The target is NifQ from Pseudomonadota, a protein involved in nitrogen fixation. The sequence used, which may be one domain of it, is: MSSTAPISDSVTSCHCRLIGAAAHRNDAVESVLARIIASWAYGQSVLPEWLGLGELEFHRMLHHHFPIIQPQSLLGYDHAPMCENNEEMDDLRKLLLNNRSQRSRSEHWLVEILIYGCLGKDHLWQDLGLWSRPDLSKLMADHFTPLYELNSKNMKWKKFLYKRLCETEGIYTCRAPSCEACADYSVCFGPED

The site is largely helical. It has an acidic patch on one side, a tyrosine flanked by lysines in the middle, and a neighboring loop that offers nonpolar side chains and backbone groups.

The starting design is a 63-residue minibinder: MEIDPKFTKSVRRLIRMLRRRGRVDYPQLERLLAKAFDSDASEEIAERNRRKLLQFLLDQLDQ

Co-folded model of the target and the binder:
Amino acid sequence: MSSTAPISDSVTSCHCRLIGAAAHRNDAVESVLARIIASWAYGQSVLPEWLGLGELEFHRMLHHHFPIIQPQSLLGYDHAPMCENNEEMDDLRKLLLNNRSQRSRSEHWLVEILIYGCLGKDHLWQDLGLWSRPDLSKLMADHFTPLYELNSKNMKWKKFLYKRLCETEGIYTCRAPSCEACADYSVCFGPED
Amino acid sequence: MEIDPKFTKSVRRLIRMLRRRGRVDYPQLERLLAKAFDSDASEEIAERNRRKLLQFLLDQLDQ
Repeated sequence: MSSTAPISDSVTSCHCRLIGAAAHRNDAVESVLARIIASWAYGQSVLPEWLGLGELEFHRMLHHHFPIIQPQSLLGYDHAPMCENNEEMDDLRKLLLNNRSQRSRSEHWLVEILIYGCLGKDHLWQDLGLWSRPDLSKLMADHFTPLYELNSKNMKWKKFLYKRLCETEGIYTCRAPSCEACADYSVCFGPED
Repeated sequence: MEIDPKFTKSVRRLIRMLRRRGRVDYPQLERLLAKAFDSDASEEIAERNRRKLLQFLLDQLDQ
């Protein structure tokens, strides 16, 4: 789990069924959704019931992207309930919505899924049920390109997102204009862009 | 001096995230909180202390 774990045969088989059922050949959003859904269906992520989309939007997403999949084939695992919306989730939602690539209308579903991943305990790619860190980097590059480009130092994604929230609120980006700030920065603050 | 409500919101949000992870250096956090919210500090010292607190909280997300 922590670094790499083998992908189970069940997850791999589910992923193959999803890819085979994909409505759009070689669609980047369907590729990443298939991995997330397969892991989720077998309890290999932190994502709650309905991927965090709610029942209606979950079925809409499946019908749009994987129209021949029977939803019941994905619903055997007993997921945790969705949590009540809160200010942290609203802050993340605003950040993610404002930084969509607008490359796919499905990006609004990815926003909700990413929010729930951010509430997990581990690296974001693990909490989403992706299979590697490059999977998450590709998701961000394809669908949240402004954030991907801003994370030029390849910071861990949860740290980057929460740092970005502070920056957009005007709290963290204040660089001191004096010589004292330079001395303090080297002693008190680690490297920052 | 007045504490910016946005700063307090940011700190609360980060602490909430760190509580979910369950690995918090509480003695260090309490020292940094006390300094960041010290109403008697000069503006220069207060700003420095606020930056230290935010950096500490963000660094905890690296594990």

All structures and outcomes described here come from computation and may not reflect real binding.

The binder's first helix faces the target's acidic E87, E88, D91 and E169, while its third helix lies along K159, K163, I171 and Y172. Both reach the target's Y162. Throughout, residues numbered up to 63 are the binder's, and those with higher numbers are the target's. Each candidate is made from the best design so far, the incumbent, and is compared with it.

The first candidate substitutes Q to N at position 63, the binder's C terminus, where glutamine has no steady contact with the target. Next to the incumbent, this variant is predicted to bind about equally well. The shorter amide only grazes H123, so probably little is at stake. Q63 stays.

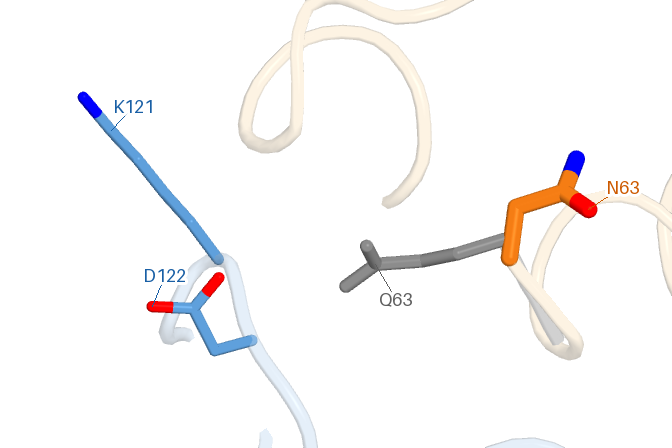
Q to N at position 63 near the target's K121 and D122, with the old side chain gray, the new one orange and target residues blue. Throughout, dashed lines are the polar contacts of just the one model drawn; the text follows the consensus of the predictions, so the two can differ.

The next candidate combines K to L at position 9 with D to P at position 59. K9, in the first helix, forms salt bridges with E87, D91 and E169, and D59, in the third, pairs with K159. Predicted target engagement is greatly reduced, and no reliable bound arrangement emerges. Leucine cannot pair with acids, and proline both removes a charge and tends to break helices. Either could be responsible, and neither is kept.

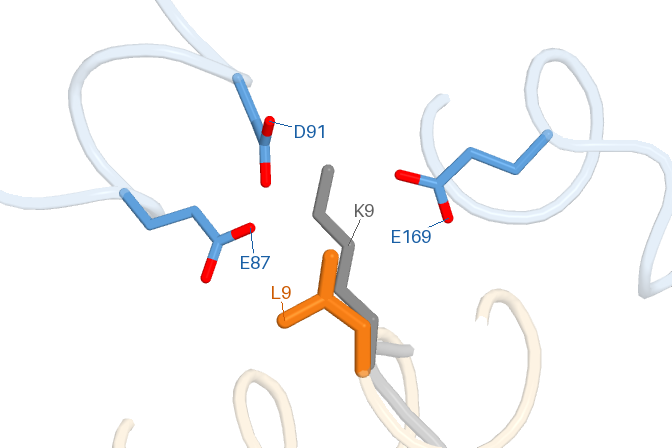
K to L at position 9 beside the target's E87, D91 and E169, with the variant laid onto the earlier pose.

L to I at position 14 comes with M to I at position 17. Both original residues rest against Y162 from the first helix, and M17 also touches K158. The pair is predicted to weaken binding sharply, leaving the binder's placement uncertain. Isoleucine is still nonpolar, but it branches close to the backbone, which may suit neither the helix nor the fit around the tyrosine. The incumbent stands.

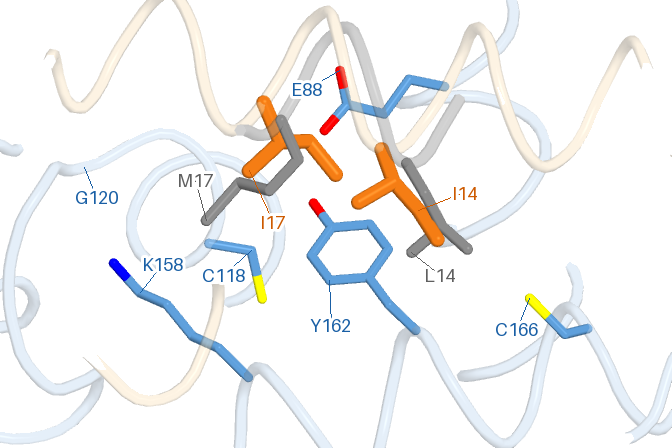
L to I at position 14 and M to I at position 17, with target residues including K158, Y162 and C166.

Another candidate pairs K to G at position 9, in the acidic patch, with L to M at position 14, against Y162. It is expected to bind far worse than the incumbent, has no dependable pose, and is dropped. Glycine gives up the salt bridges and tends to loosen a helix, a plausible cause, although the methionine may contribute too.

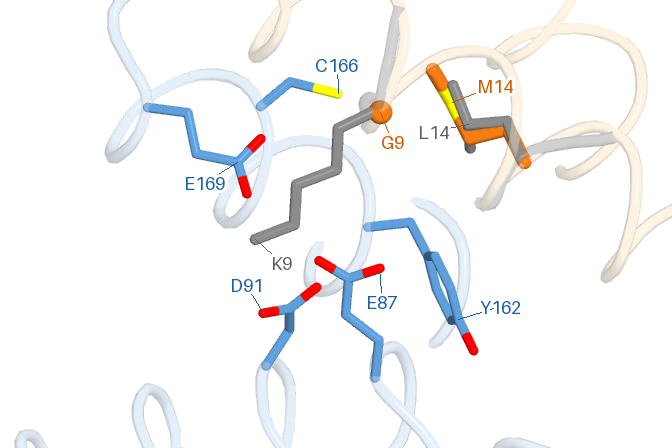
K to G at position 9 and L to M at position 14, laid onto the earlier pose near the target's E87, D91, Y162 and E169.

Next come R to K at position 20 and D to E at position 59. R20, in the first helix, forms a salt bridge with E88, lies against L119 and hydrogen bonds to its backbone; D59 pairs with K159. Modelled engagement falls steeply, with no trustworthy pose, and both substitutions are discarded. The charges are preserved, so geometry may matter: lysine lacks arginine's broad array of hydrogen bond donors, and glutamate holds its charge farther out than aspartate.

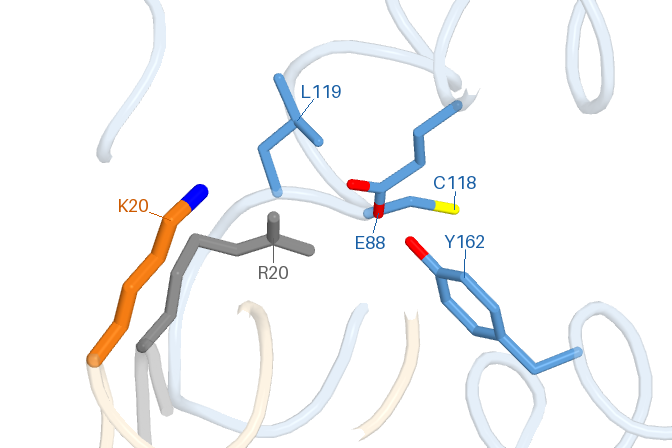
R to K at position 20, with the target's E88, C118, L119 and Y162.

S to V at position 10 accompanies R to H at position 20. S10, in the first helix, hydrogen bonds to E169, and R20 links E88 with L119. The substitutions are predicted to weaken binding greatly, and the complex is left unresolved. Histidine is shorter than arginine and mostly uncharged, while valine may crowd the space that serine occupies. Their effects cannot be separated, and neither is retained.

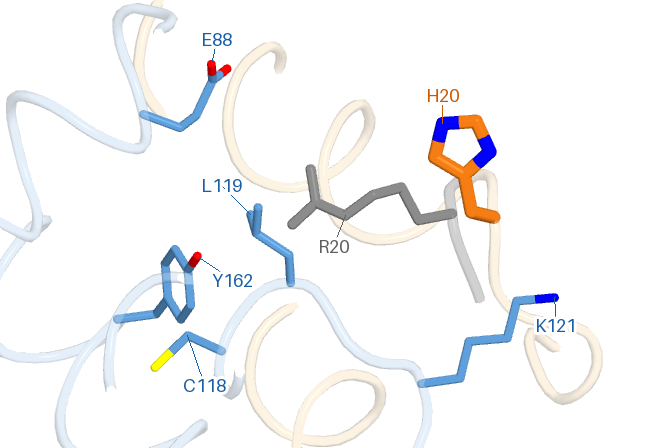
R to H at position 20 among the target's E88, C118, L119, K121 and Y162.

The following candidate substitutes R to M at position 13. From the first helix, R13 lies along E88, Y162 and L165 and forms salt bridges with D91 and E169. Compared with the incumbent, the variant is predicted to bind worse. Methionine still touches Y162 and L165, but the salt bridges vanish, the binder shifts, and S10 loses its hydrogen bond to E169. Nonpolar contact apparently does only part of arginine's job, so R13 remains.

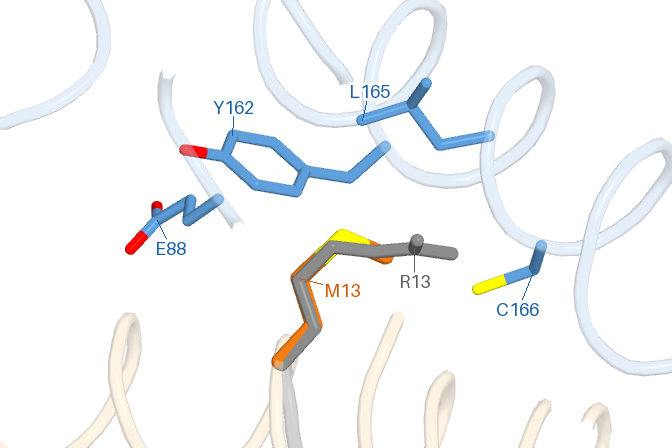
R to M at position 13 near the target's E88, Y162, L165 and C166, with the old binder laid onto the new pose.

In the third helix, the next substitution is R to Q at position 51, where arginine leans on F189. Predicted engagement improves. Glutamine hydrogen bonds to the backbone of I171 and T173 and rests against Y172, while S10 gains contact with I171. A shorter amide, able to donate and accept hydrogen bonds, seems well matched to the exposed backbone of this loop. The candidate becomes the incumbent.

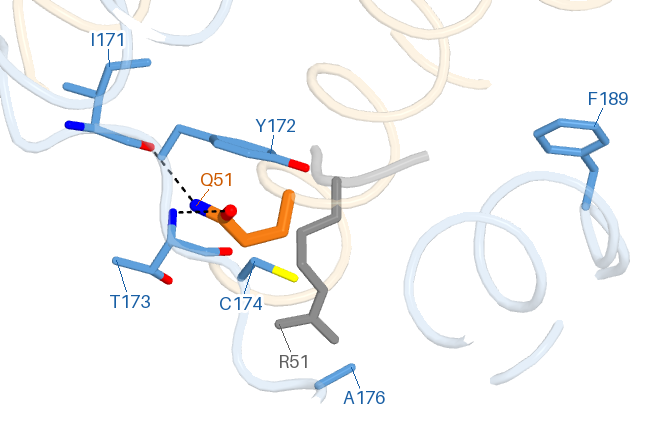
R to Q at position 51, with the target's I171 to C174, A176 and F189.

With Q51 in place, a candidate substitutes R to Y at position 21, where arginine touches K121 and hydrogen bonds to its backbone. The substitution is expected to weaken binding. Tyrosine keeps the contact but loses the hydrogen bond, probably because a rigid ring cannot present a donor in the same place. R21 is kept.

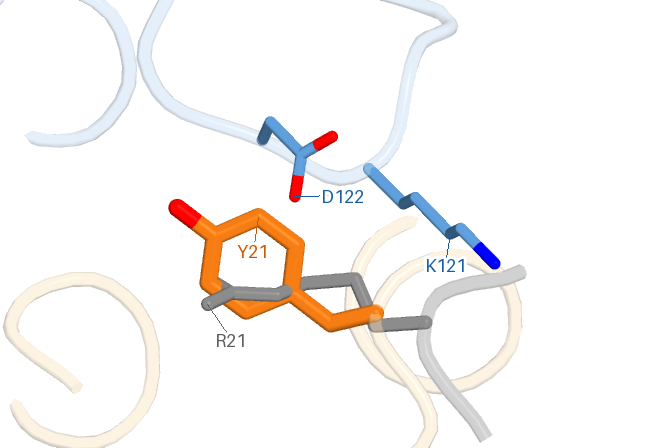
R to Y at position 21 beside the target's K121 and D122.

R to K at position 13 alters the residue that spans both the acidic patch and Y162 and L165. Next to the incumbent, this variant is predicted to bind far worse, and it is set aside. Lysine preserves the salt bridges with D91 and E169 and still touches E88, but it leaves Y162 and L165, and the pose shifts. Taken with the methionine result, this suggests that the position needs both charge and broad surface contact, which arginine supplies together.

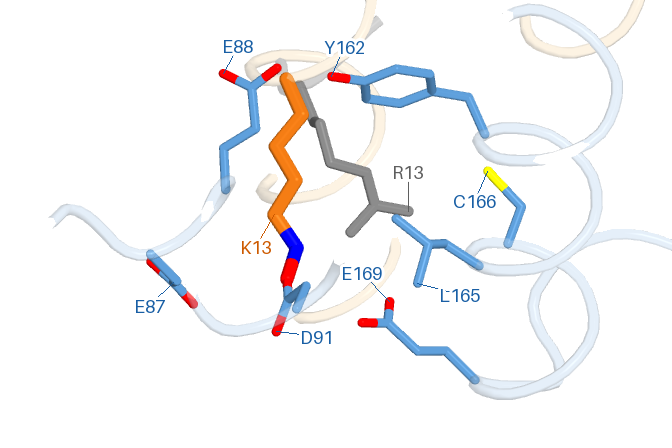
R to K at position 13, with target residues including E88, D91, Y162, L165 and E169.

R to L at position 13 is then combined with F to Y at position 56. R13 makes the salt bridges and contacts just described, whereas F56, in the third helix, has no steady target contact. Computed engagement is much reduced. Leucine touches E88, Y162 and L165 but forms no salt bridges, and Y56 also lacks steady contact. The binder shifts: K6 meets G170 and I171, F7 leaves I171, and S10 trades E169 and I171 for C166. The lost charge is a likely cause, though Y56 is not tested alone. Neither substitution is kept.

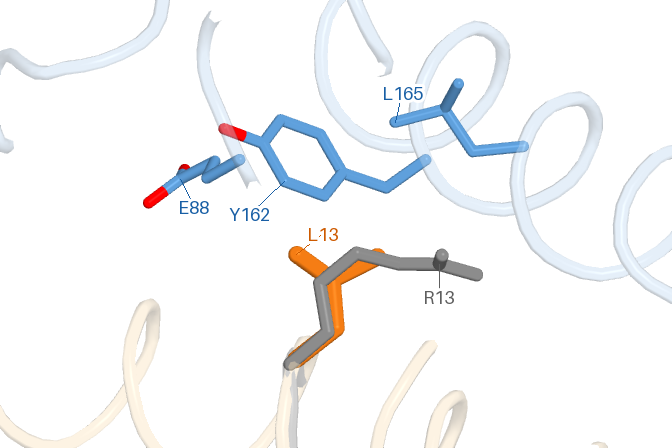
R to L at position 13 near the target's E88, Y162 and L165, with the old binder laid onto the new pose.

A single substitution, K to E at position 9, changes the lysine that pairs with E87, D91 and E169. It is predicted to weaken binding severely, and no credible pose is found. A negative charge among these acids would be expected to repel them. The result agrees with the leucine and glycine candidates and, with no second substitution involved, points more directly to a need for K9, which stays.

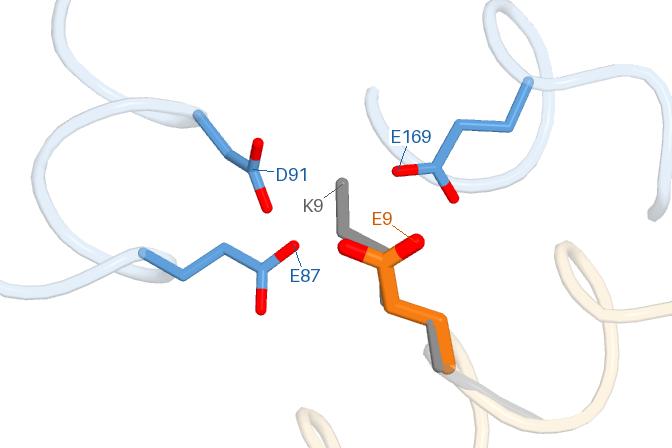
K to E at position 9 facing the target's E87, D91 and E169, with the variant laid onto the earlier pose.

L to F at position 54 changes a third-helix residue that sits against I171 and Y172. The variant is expected to bind far worse than the incumbent and is discarded. Phenylalanine keeps those contacts and adds C166, but the binder's L58 and L61 both lose touch with Y162. The larger ring may prop the helix away from the tyrosine, so that a local gain costs more farther along.

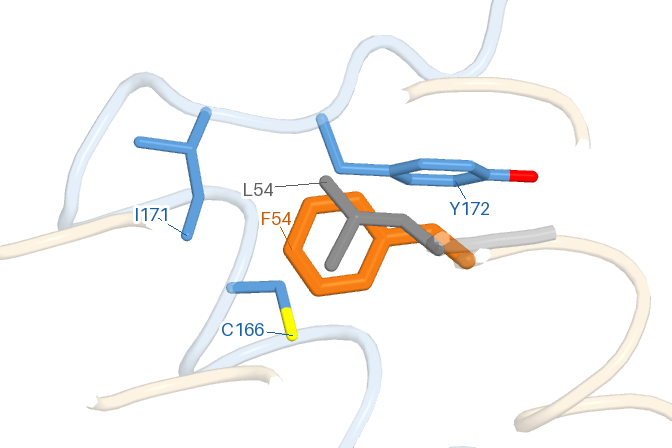
L to F at position 54, with the target's C166, I171 and Y172.

One helical turn onward, L to R at position 58 replaces a leucine nestled against Y162, K163 and Y172. Predicted engagement drops sharply, and the binder has no well-defined placement. Arginine would bring a positive charge into a largely nonpolar contact bordered by the target's K159 and K163, probably an unfavorable setting. The incumbent is unchanged.

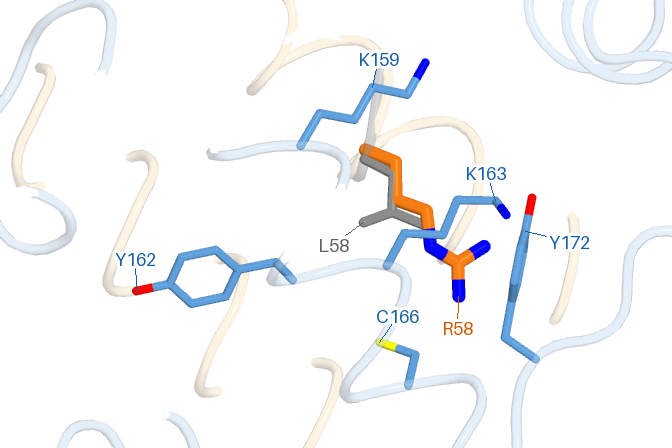
L to R at position 58, laid onto the earlier pose among the target's K159, Y162, K163, C166 and Y172.

The next candidate joins K to Y at position 6 with R to F at position 20. K6, early in the first helix, only brushes E169 and I171, while R20 bonds with E88 and the backbone of L119. Together they are predicted to weaken binding greatly, with no reliable pose, and are dropped. Phenylalanine can make neither of arginine's polar interactions. Every replacement of R20 so far has fared poorly, though always alongside another substitution.

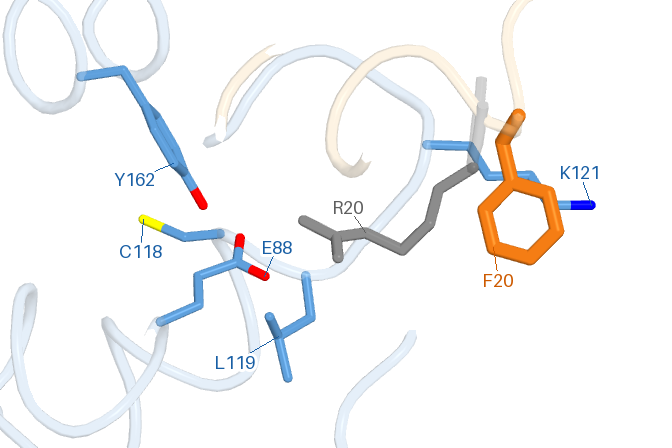
R to F at position 20, laid onto the earlier pose near the target's E88, C118, L119, K121 and Y162.

L to A at position 58 is paired with D to P at position 62. L58 contacts Y162, K163 and Y172; D62, at the end of the third helix, forms a salt bridge with K159 and a backbone hydrogen bond with K156. Against the incumbent, predicted binding is far worse, and the bound arrangement is uncertain. Alanine may leave a gap, while proline removes the charge and constrains the backbone. Neither is carried forward.

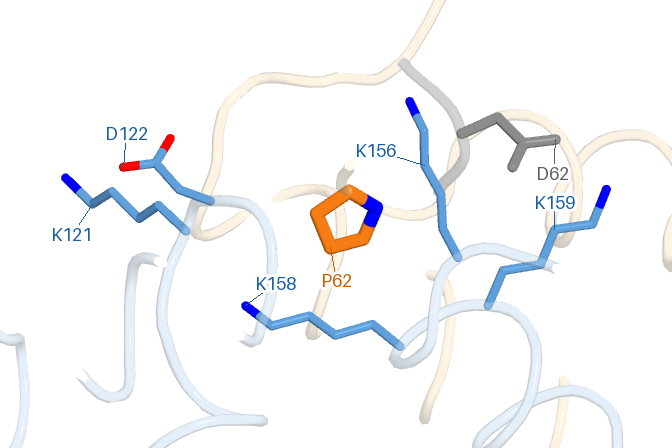
D to P at position 62, laid onto the earlier pose near target residues including K156, K158 and K159.

L to F at position 58 comes with Q to K at position 63. L58 sits against Y162, K163 and Y172, and Q63 now skims H123 and K156. Modelled engagement improves. F58 contacts K159, K163, C166 and T173, whereas K63 has no steady partner. Elsewhere, S10 and L14 gain C166 and K9 settles against E169, although Q51 loses its hydrogen bonds and its contact with Y172. A large, uncharged ring plausibly fills this space well, lying along the nonpolar stems of the lysines, but the gain belongs to the pair. Both substitutions enter the incumbent.

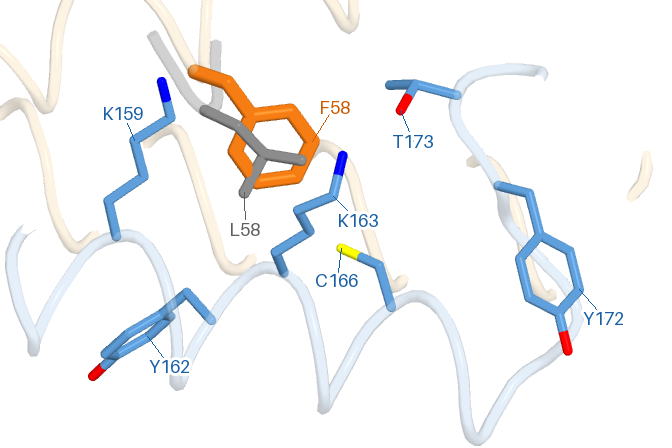
L to F at position 58 among the target's K159, Y162, K163, C166, Y172 and T173.

A further candidate combines S to A at position 10 with L to M at position 61. S10 touches C166 and I171 and hydrogen bonds to E169, while L61, in the third helix, touches K159. The pair is predicted to improve binding. M61 reaches Y162 as well as K159, and A10 only lightly meets serine's former partners. K9 no longer rests against E169, and M17 leaves K158. Methionine's reach and alanine's preference for helices may each help, and the serine hydrogen bond appears dispensable in this combination. Both are kept.

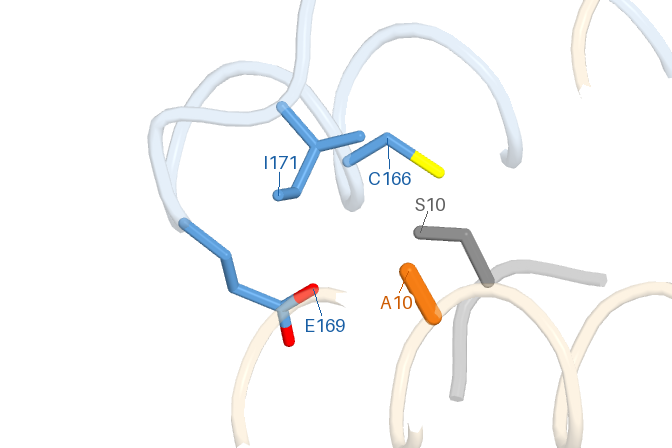
S to A at position 10, with the target's C166, E169 and I171.

This candidate is the best overall, and it is predicted to bind far better than the starting design, with a confidently modelled interface. It carries S to A at position 10, R to Q at position 51, L to F at position 58, L to M at position 61 and Q to K at position 63.

Its sequence is: MEIDPKFTKAVRRLIRMLRRRGRVDYPQLERLLAKAFDSDASEEIAERNRQKLLQFLFDQMDK

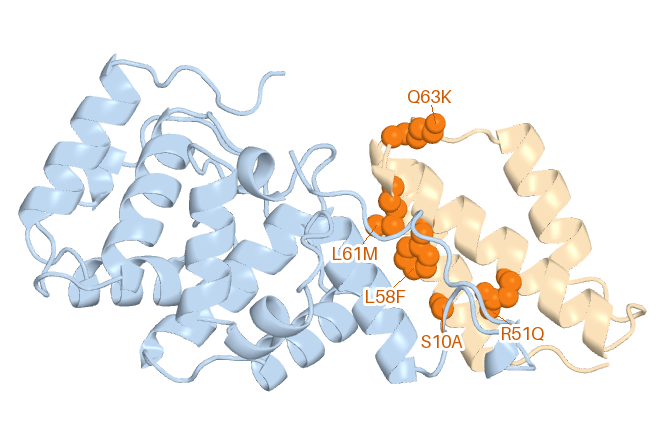
The whole final complex, with the target pale blue, the binder pale orange and side chains that differ from the start shown as orange spheres.

The predictions favor a first helix that presents positive side chains to the target's acidic patch. K9 pairs with E87, D91 and E169, and R13 pairs with D91 and E169 while covering Y162 and L165. R16 and R20 meet E88, with R20 also hydrogen bonding to Y162 and the backbone of C118 and L119. At K121, binder position 21 does better with arginine than with tyrosine.

Beside these charges, the predictions favor closely fitted nonpolar side chains: L14, M17, F58 and M61 around the target's Y162, and F7 and L54 against I171. Small alanine is accommodated at position 10. Glutamine suits position 51, where it finally hydrogen bonds to the backbone of Y172 and C174, and D62 supplies a negative partner for K159.

The clearest things to avoid, by these predictions, are an acid at position 9, methionine or even lysine at position 13, phenylalanine at position 54 and arginine at position 58. Replacing R20, introducing isoleucine at positions 14 and 17, and putting proline or glycine in the contacting helices also look unfavorable, though that evidence comes only from paired substitutions.